Target, a GST N-terminal domain-containing protein from Cyanophyceae: MIANLSPFCMKVETFMQMASIPYEIHETLSARQAPQKKLPYILHQDKAVPDSQQIIEYLTSTFSVRLDAHLGEEQLAIGHAIRVMLEERLRWCIVYSRWLDPVCWSAFETIVISSLSQPYRAIFPVLARQRKQKIRQTLYANGIGRFTPTEIYQFGQKDITALASILNGSTYLFGDQPSSFDATVYAFLANLIDVPIPCPLNDMARQNKRLREYCQRMRHLYSI

Starting nanobody, numbered sequentially along the chain like the target: EVQLVESGGGVVQPGGSLRLSCAASGSLSDALFPAWYRQAPGKQRELVALIRRDGKANSADSVKGRFTISRVNAKDTVYLQMNSLRPEDTALYYCYMLYLKRKRYPSYWGQGTLVTVSS

A model of the two together, with the target as the first chain:
Amino acid sequence: MIANLSPFCMKVETFMQMASIPYEIHETLSARQAPQKKLPYILHQDKAVPDSQQIIEYLTSTFSVRLDAHLGEEQLAIGHAIRVMLEERLRWCIVYSRWLDPVCWSAFETIVISSLSQPYRAIFPVLARQRKQKIRQTLYANGIGRFTPTEIYQFGQKDITALASILNGSTYLFGDQPSSFDATVYAFLANLIDVPIPCPLNDMARQNKRLREYCQRMRHLYSI
Amino acid sequence: EVQLVESGGGVVQPGGSLRLSCAASGSLSDALFPAWYRQAPGKQRELVALIRRDGKANSADSVKGRFTISRVNAKDTVYLQMNSLRPEDTALYYCYMLYLKRKRYPSYWGQGTLVTVSS
């Protein structure tokens, strides 16, 4: 449950489904044992591979994945630019909305607590308070946390608008054939559309028919 | 499947009050958070207030102190008490409810009730 609320964990799962790579999920509330102290990571034949993009590159090489074989140099460059926009800008707008916006946090907290067993449910408020403080520091150091809530949401809305314009009704990011970049695109869009918090970013994405239809196609085709 | 029916909308002068009601066909005690949204002409739908299963409520800054969300589980009904109404509160008001079912979060919307605040 909690891992599916991470765009980066969902990105890796989506990629593995698209590439028909079998896997098992181990969910955790803590990244302390993970390489680089971050989630997701994978274990493959006793090798720990951190970072969602490094995981995808490792799997592509290891399993000879050809999801991007039809893409030219320009499409690969555009895909990289879109991925970075989502992973390094929209990501932080989502993090702000889930943890620091009081109204959105109230809804997000309810969802998280509903998925926890009783021992973890009792300690969650303490852990959440500590996590919020760390997130506030991270957003400030990143720079986005130095803007007002209105400005943060305007940045995220621009990113969603840009993505929607690029998709422009296409079946997948680059046409009728999916690519590895659709794993990132779907992971971020699903984390807006399918996470039922009352955030302006989530509400914007949910009100966009093309984005909803894209997510439905990805969900149906890859059972995600 | 849950159906939501809003009522209580109407025309009111600035400074007036209205109480919106949302009757749910399913058990309200199972809803994670009932909420009220509104959509003014030409604008996106926006959250007005929500109330969690544990009774904690939150309101948007634009209505804080004027609107109060409440729930009566025995009646499967959620209310929005709207006081000190302003022309900018004119909108179609929607009831929204989120449930938890087998690790899924089904949500339901009402058809809306119109509130018009005009001098």
């Amino acid at each position: 449950m909690i891992a599916n609320l991470s765009p980066f964990c969902m990105k890796v799962e989506t990629f593995m489904q698209m590439a028909s790579i079998p896997y098992e999920i181990h969910e955790t509330l803590s990244a302390r044992q993970a390489p680089q102290k971050k989630l997701p990571y994978i274990l493959h034949q006793d090798k720990a591979v951190p970072d969602s993009q490094q995981i995808i590159e490792y799997l592509t090489s290891t399993f000879s994945v050809r999801l991007d074989a039809h893409l030219g140099e320009e499409q690969l460059a555009i895909g990289h630019a879109i991925r970075v926009m989502l992973e390094e800008r929209l990501r932080w707008c989502i993090v702000y909305s889930r943890w620091l916006d009081p109204v959105c946090w109230s809804a997000f907290e309810t969802i998280v607590i509903s998925s926890l067993s009783q021992p973890y449910r009792a300690i969650f408020p303490v852990l959440a308070r500590q996590r919020k403080q760390k997130i506030r520091q991270t957003l400030y150091a990143n720079g986005i946390g130095r803007f007002t809530p209105t400005e943060i949401y305007q940045f995220g809305q621009k990113d969603i608008t840009a993505l929607a314009s690029i998709l422009n009704g296409s079946t997948y990011l680059f046409g009728d054939q999916p690519s590895s970049f659709d794993a990132t695109v779907y992971a971020f869009l699903a984390n807006l559309i399918d996470v039922p918090i009352p955030c302006p970013l989530n509400d914007m994405a949910r009100q966009n028919k093309r984005l909803r239809e894209y997510c439905q196609r990805m969900r149906h085709l890859y059972s995600i | 499947e849950v159906q939501l029916v809003e009522s209580g909308g109407g025309v009111v002068q600035p400074g007036g009050s209205l109480r919106l009601s949302c009757a749910a066909s399913g058990s309200l005690s199972d809803a994670l958070f009932p909420a009220w949204y509104r959509q003014a002409p030409g604008k996106q739908r926006e959250l007005v207030a929500l109330i969690r299963r544990d009774g904690k409520a939150n309101s948007a800054d634009s209505v804080k102190g004027r609107f109060t969300i409440s729930r009566v589980n025995a009646k499967d009904t959620v209310y929005l008490q709207m006081n000190s109404l302003r022309p900018e509160d004119t909108a179609l008001y929607y009831c929204y409810m989120l449930y938890l079912k087998r690790k899924r979060y089904p949500s339901y919307w009402g058809q809306g009730t119109l509130v018009t605040v005009s001098s």

All structures and outcomes described here are computational predictions, and none was measured in an assay.

## Trial 1: N58R

The CDR2 substitution N58R came out behind the starting design in the prediction. N58 had packed against target V103 and hydrogen-bonded to target S106. Arginine kept the packing but lost the bond, probably because its polar end lay too far along a longer side chain. A new hydrogen bond from binder Y105 to the backbone of target I111 did not compensate, and the starting design remained the parent.

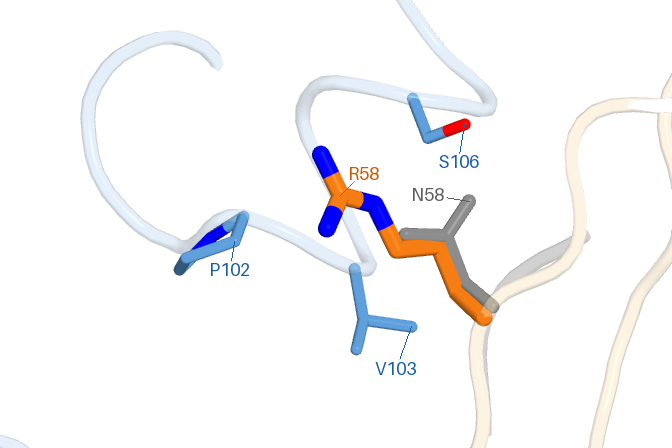
N58R near target P102, V103 and S106, with the old side chain in gray, the new one in orange and target residues in blue. These views use one predicted model apiece and draw its polar contacts as dashes; the discussion ignores those that don't recur across predictions.

## Trial 2: K101R+S107E

With K101R+S107E in CDR3, the nanobody was predicted to bind more tightly. Position 101 had no persistent target contact as either lysine or arginine. S107 had none either, but the longer, negatively charged glutamate formed a salt bridge with target R206. Binder Y105 also gained a hydrogen bond to the backbone of target I111. The salt bridge was the likeliest source of the gain, although neither substitution was tested alone. Both were carried forward in the new parent.

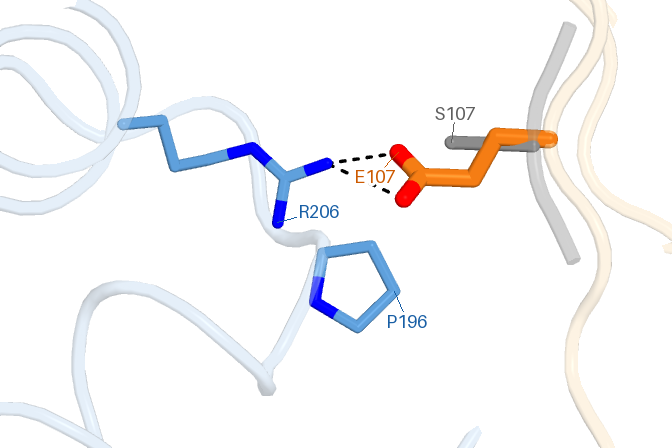
S107E with target P196 and R206.

## Trial 3: L98Y

L98Y, in CDR3, was predicted to be deleterious and was dropped. Leucine had packed against target I111 and P196, both nonpolar. Tyrosine retained only P196, and binder Y105 lost its bond to the I111 backbone. The large, rigid ring may have fitted poorly in this space.

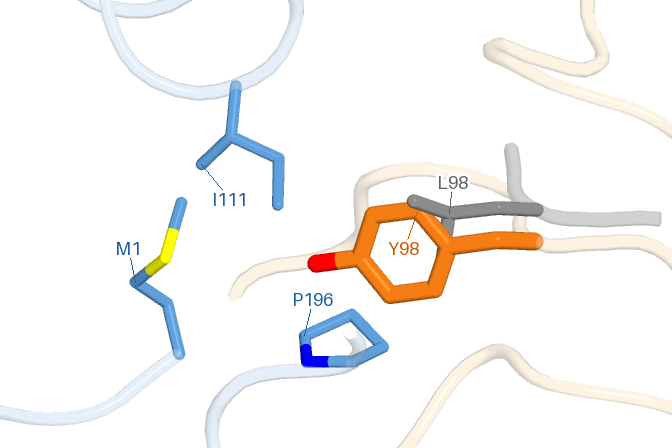
L98Y with target M1, I111 and P196.

## Trial 4: S59R

The CDR2 substitution S59R was predicted to be neutral, so the parent stood. Serine only grazed target V103, and arginine did no more. The added length and charge apparently found no partner at this edge of the interface.

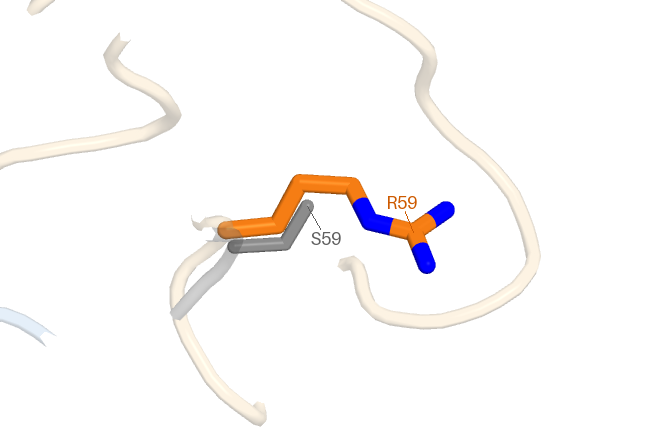
S59R, with no target residue close enough to be drawn.

## Trial 5: L32I

L32I, in CDR1, was expected to hurt binding and was not kept. Leucine had lain against T110 and S114, a turn apart on a target helix, whereas isoleucine reached only T110. The side chains are equal in size and similarly hydrophobic, so the difference probably lay in shape: isoleucine branches closer to the backbone.

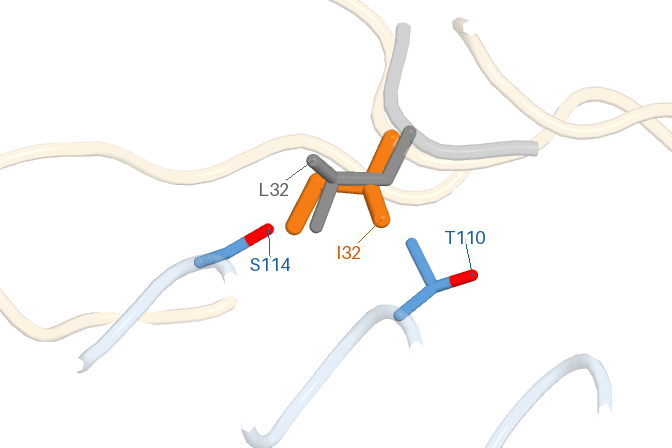
L32I with target T110 and S114.

## Trial 6: Y105F

Y105F, in CDR3, came out about level with the parent in the prediction. Tyrosine had packed against target M1 and I111 and hydrogen-bonded to S114 and the I111 backbone. Phenylalanine, which lacks the hydroxyl, kept only the packing on I111. This suggested that the ring mattered more than the hydrogen bonds, whose polar groups could pair with water instead. The parent retained tyrosine.

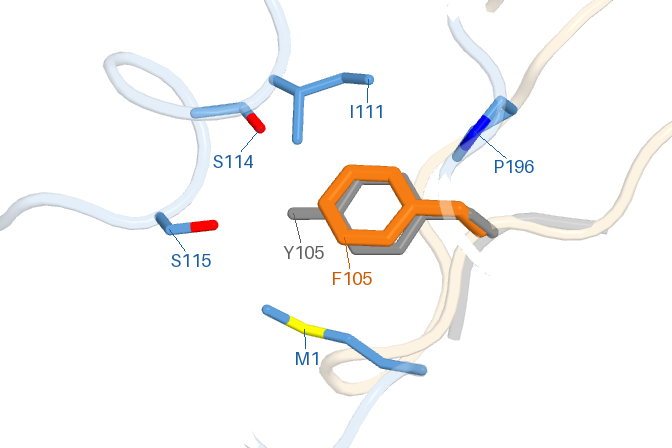
Y105F with target M1, I111, S114, S115 and P196.

## Trial 7: L98V

The CDR3 substitution L98V came out ahead in the prediction and joined the parent. Valine kept leucine's packing on target P196 but gave up I111, and binder Y105 lost its bond to the I111 backbone. Elsewhere, binder F33 and framework Y37 gained packing on target P198, and Y37 formed a hydrogen bond to target D203.

Tyrosine at position 98 had incurred the same losses without these gains. The smaller valine plausibly let the neighboring binder surface settle closer to the target's proline-containing loop.

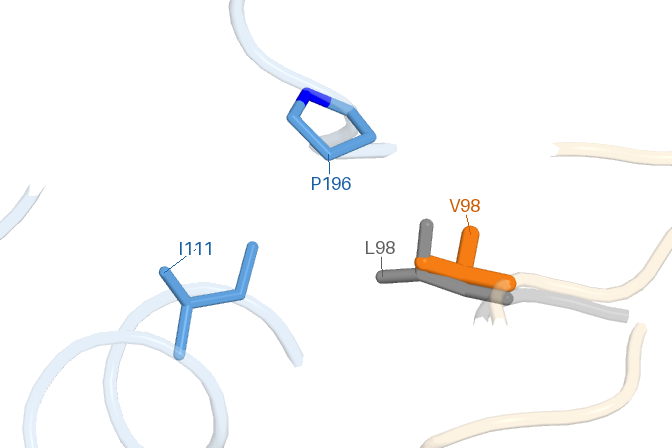
L98V with target I111 and P196.

## Trial 8: L32K

With L32K in CDR1, the design was predicted to bind far more weakly, and the substitution was discarded. Lysine traded leucine's packing on target T110 for a hydrogen bond to S114. Other binder residues also lost contacts: F33 with target I111, Y37 with P198, and Y105 its hydrogen bond to S114. A long, charged side chain with no acidic partner seemed to unsettle the wider interface. Together with L32I, this suggested that the site suited both the shape and the nonpolar character of leucine.

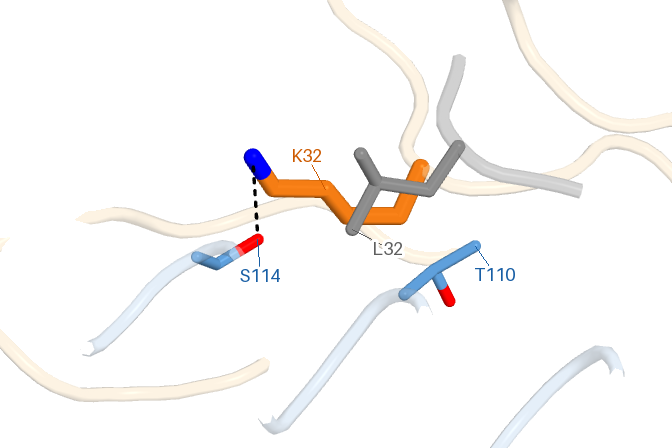
L32K with target T110 and S114.

## Trial 9: R104E

Reversing a CDR3 charge with R104E made no appreciable difference to predicted binding. Neither arginine nor glutamate held a lasting contact with the target, which probably explained the tolerance. The parent was unchanged.

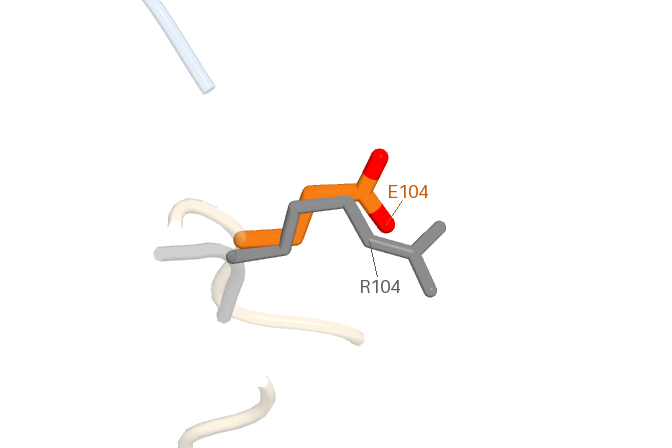
R104E, with no target residue near enough to be shown.

## Trial 10: L50T+Y96F

L50T+Y96F, in CDR2 and CDR3 respectively, fell far behind in the prediction and was not carried forward. L50 had packed against target V103, while the shorter, more polar threonine merely brushed P198. Position 96 lay at the fringe of target P196 and R206 with either ring. Binder F33 gained packing on target P196 and I197, but Y105 lost its bond to target S114, and binder R104 came close to the like-charged target R219.

Lost hydrophobic packing at position 50 was a plausible cause, but the paired substitutions left a role for Y96F open.

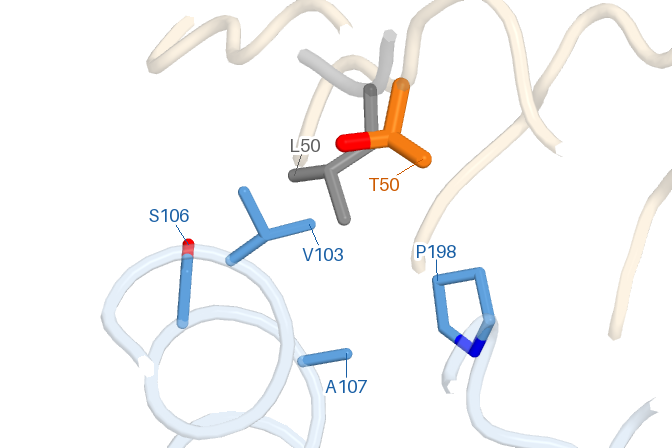
L50T with target V103, S106, A107 and P198.

## Trial 11: P34V

P34V, in CDR1, was predicted to be beneficial and became part of the parent. Neither proline nor valine made a sustained target contact. Binder L50 gained packing on target P198, while L32 lost its packing on target T110, an exchange that did not clearly explain the result. Replacing proline frees the backbone and restores an amide hydrogen, so the effect may have come through the nanobody's own conformation.

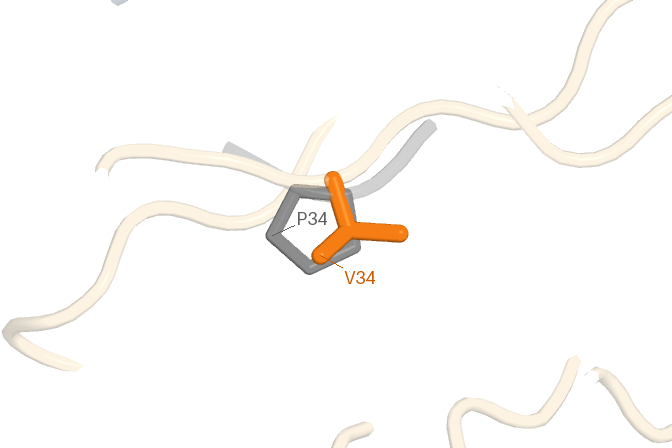
P34V, with no target residue within drawing range.

## Trial 12: F33L+N58L

Combining substitutions in CDR1 and CDR2, F33L+N58L was predicted to be neutral and was not adopted. F33 had covered target A107, T110, I111 and P198, of which the smaller leucine kept A107 and P198. At position 58, leucine lost the hydrogen bond to target S106 but packed against P102 as well as V103. Binder L32 gained target I111, L50 shifted from target P198 to V103, and L47 lost V103.

New nonpolar packing may have offset the losses, including the S106 bond that N58R had also given up. The separate effect of each substitution remained unknown.

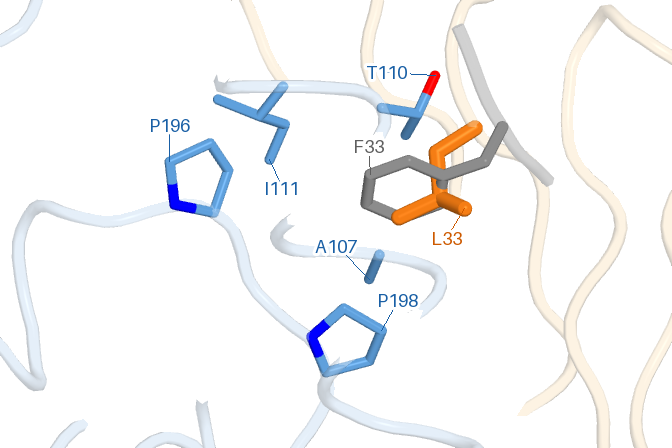
F33L with target A107, T110, I111, P196 and P198.

## Trial 13: L100M

The prediction placed the CDR3 substitution L100M about even with the parent, which kept leucine. The flexible methionine packed against target S114, where leucine had made only glancing contact. Nonpolar packing on a small polar residue presumably offered little.

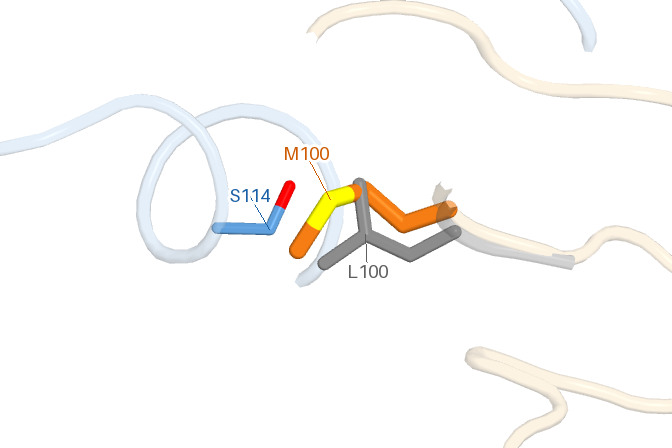
L100M with target S114.

## Trial 14: Y105G

Y105G, in CDR3, was predicted to weaken binding and was rejected. Tyrosine's packing on target I111 and hydrogen bond to S114 disappeared, leaving glycine in marginal contact with target M1. Binder K103 gained a backbone-to-backbone hydrogen bond with M1, and R104 packed against the like-charged target R219. Meanwhile, binder F33 lost target T110 and P198, and E107 lost its packing on target P196. Since phenylalanine had been tolerated, the likely causes were the missing ring and glycine's greater backbone freedom.

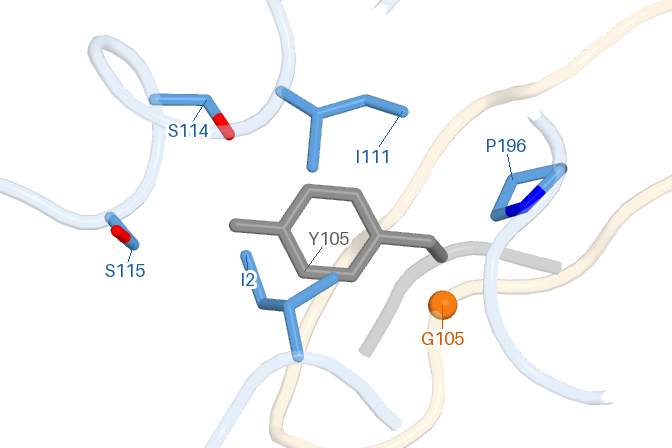
Y105G with target I2, I111, S114, S115 and P196.

## The final design

The best design was the parent established in trial 11, carrying P34V+L98V+K101R+S107E. It came out far ahead of the starting nanobody in the prediction, with a confidently modelled interface.

Final sequence: EVQLVESGGGVVQPGGSLRLSCAASGSLSDALFVAWYRQAPGKQRELVALIRRDGKANSADSVKGRFTISRVNAKDTVYLQMNSLRPEDTALYYCYMVYLRRKRYPEYWGQGTLVTVSS

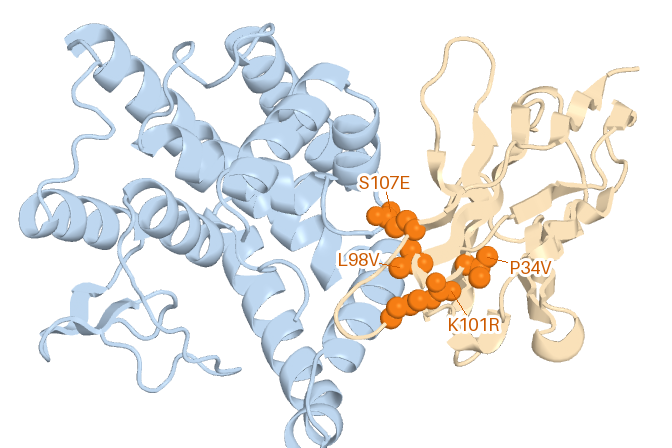
The final complex, with the target in pale blue, the binder in pale orange and the side chains that differ from the start as orange spheres.

## What the target wants from a binder

The predictions favored nonpolar packing across the target's helical surface from V103 to S114 and its loop at P196 and P198. Binder F33 bridged these regions, with L47 and L50 also packing on P198. Position 98 did best with a small valine against target P196, position 32 with leucine beside target S114, and position 105 with an aromatic ring on target I111. Valine was preferred to proline at binder position 34, apparently indirectly.

Polar contacts surrounded this packing. The favored design paired binder E107 with target R206 and binder R52 with target E109. Binder Y37, R45 and N58 hydrogen-bonded to target D203, Q207 and S106, respectively, R45 through a backbone bond. Y37, R45, L47 and R52 were never varied, so their importance was inferred from contacts alone.

The predictions disfavored lysine or isoleucine at binder position 32, arginine at 58, tyrosine at 98, glycine at 105 and the combination L50T+Y96F. The substitutions tried at the peripheral positions 59, 100 and 104 offered no predicted gain.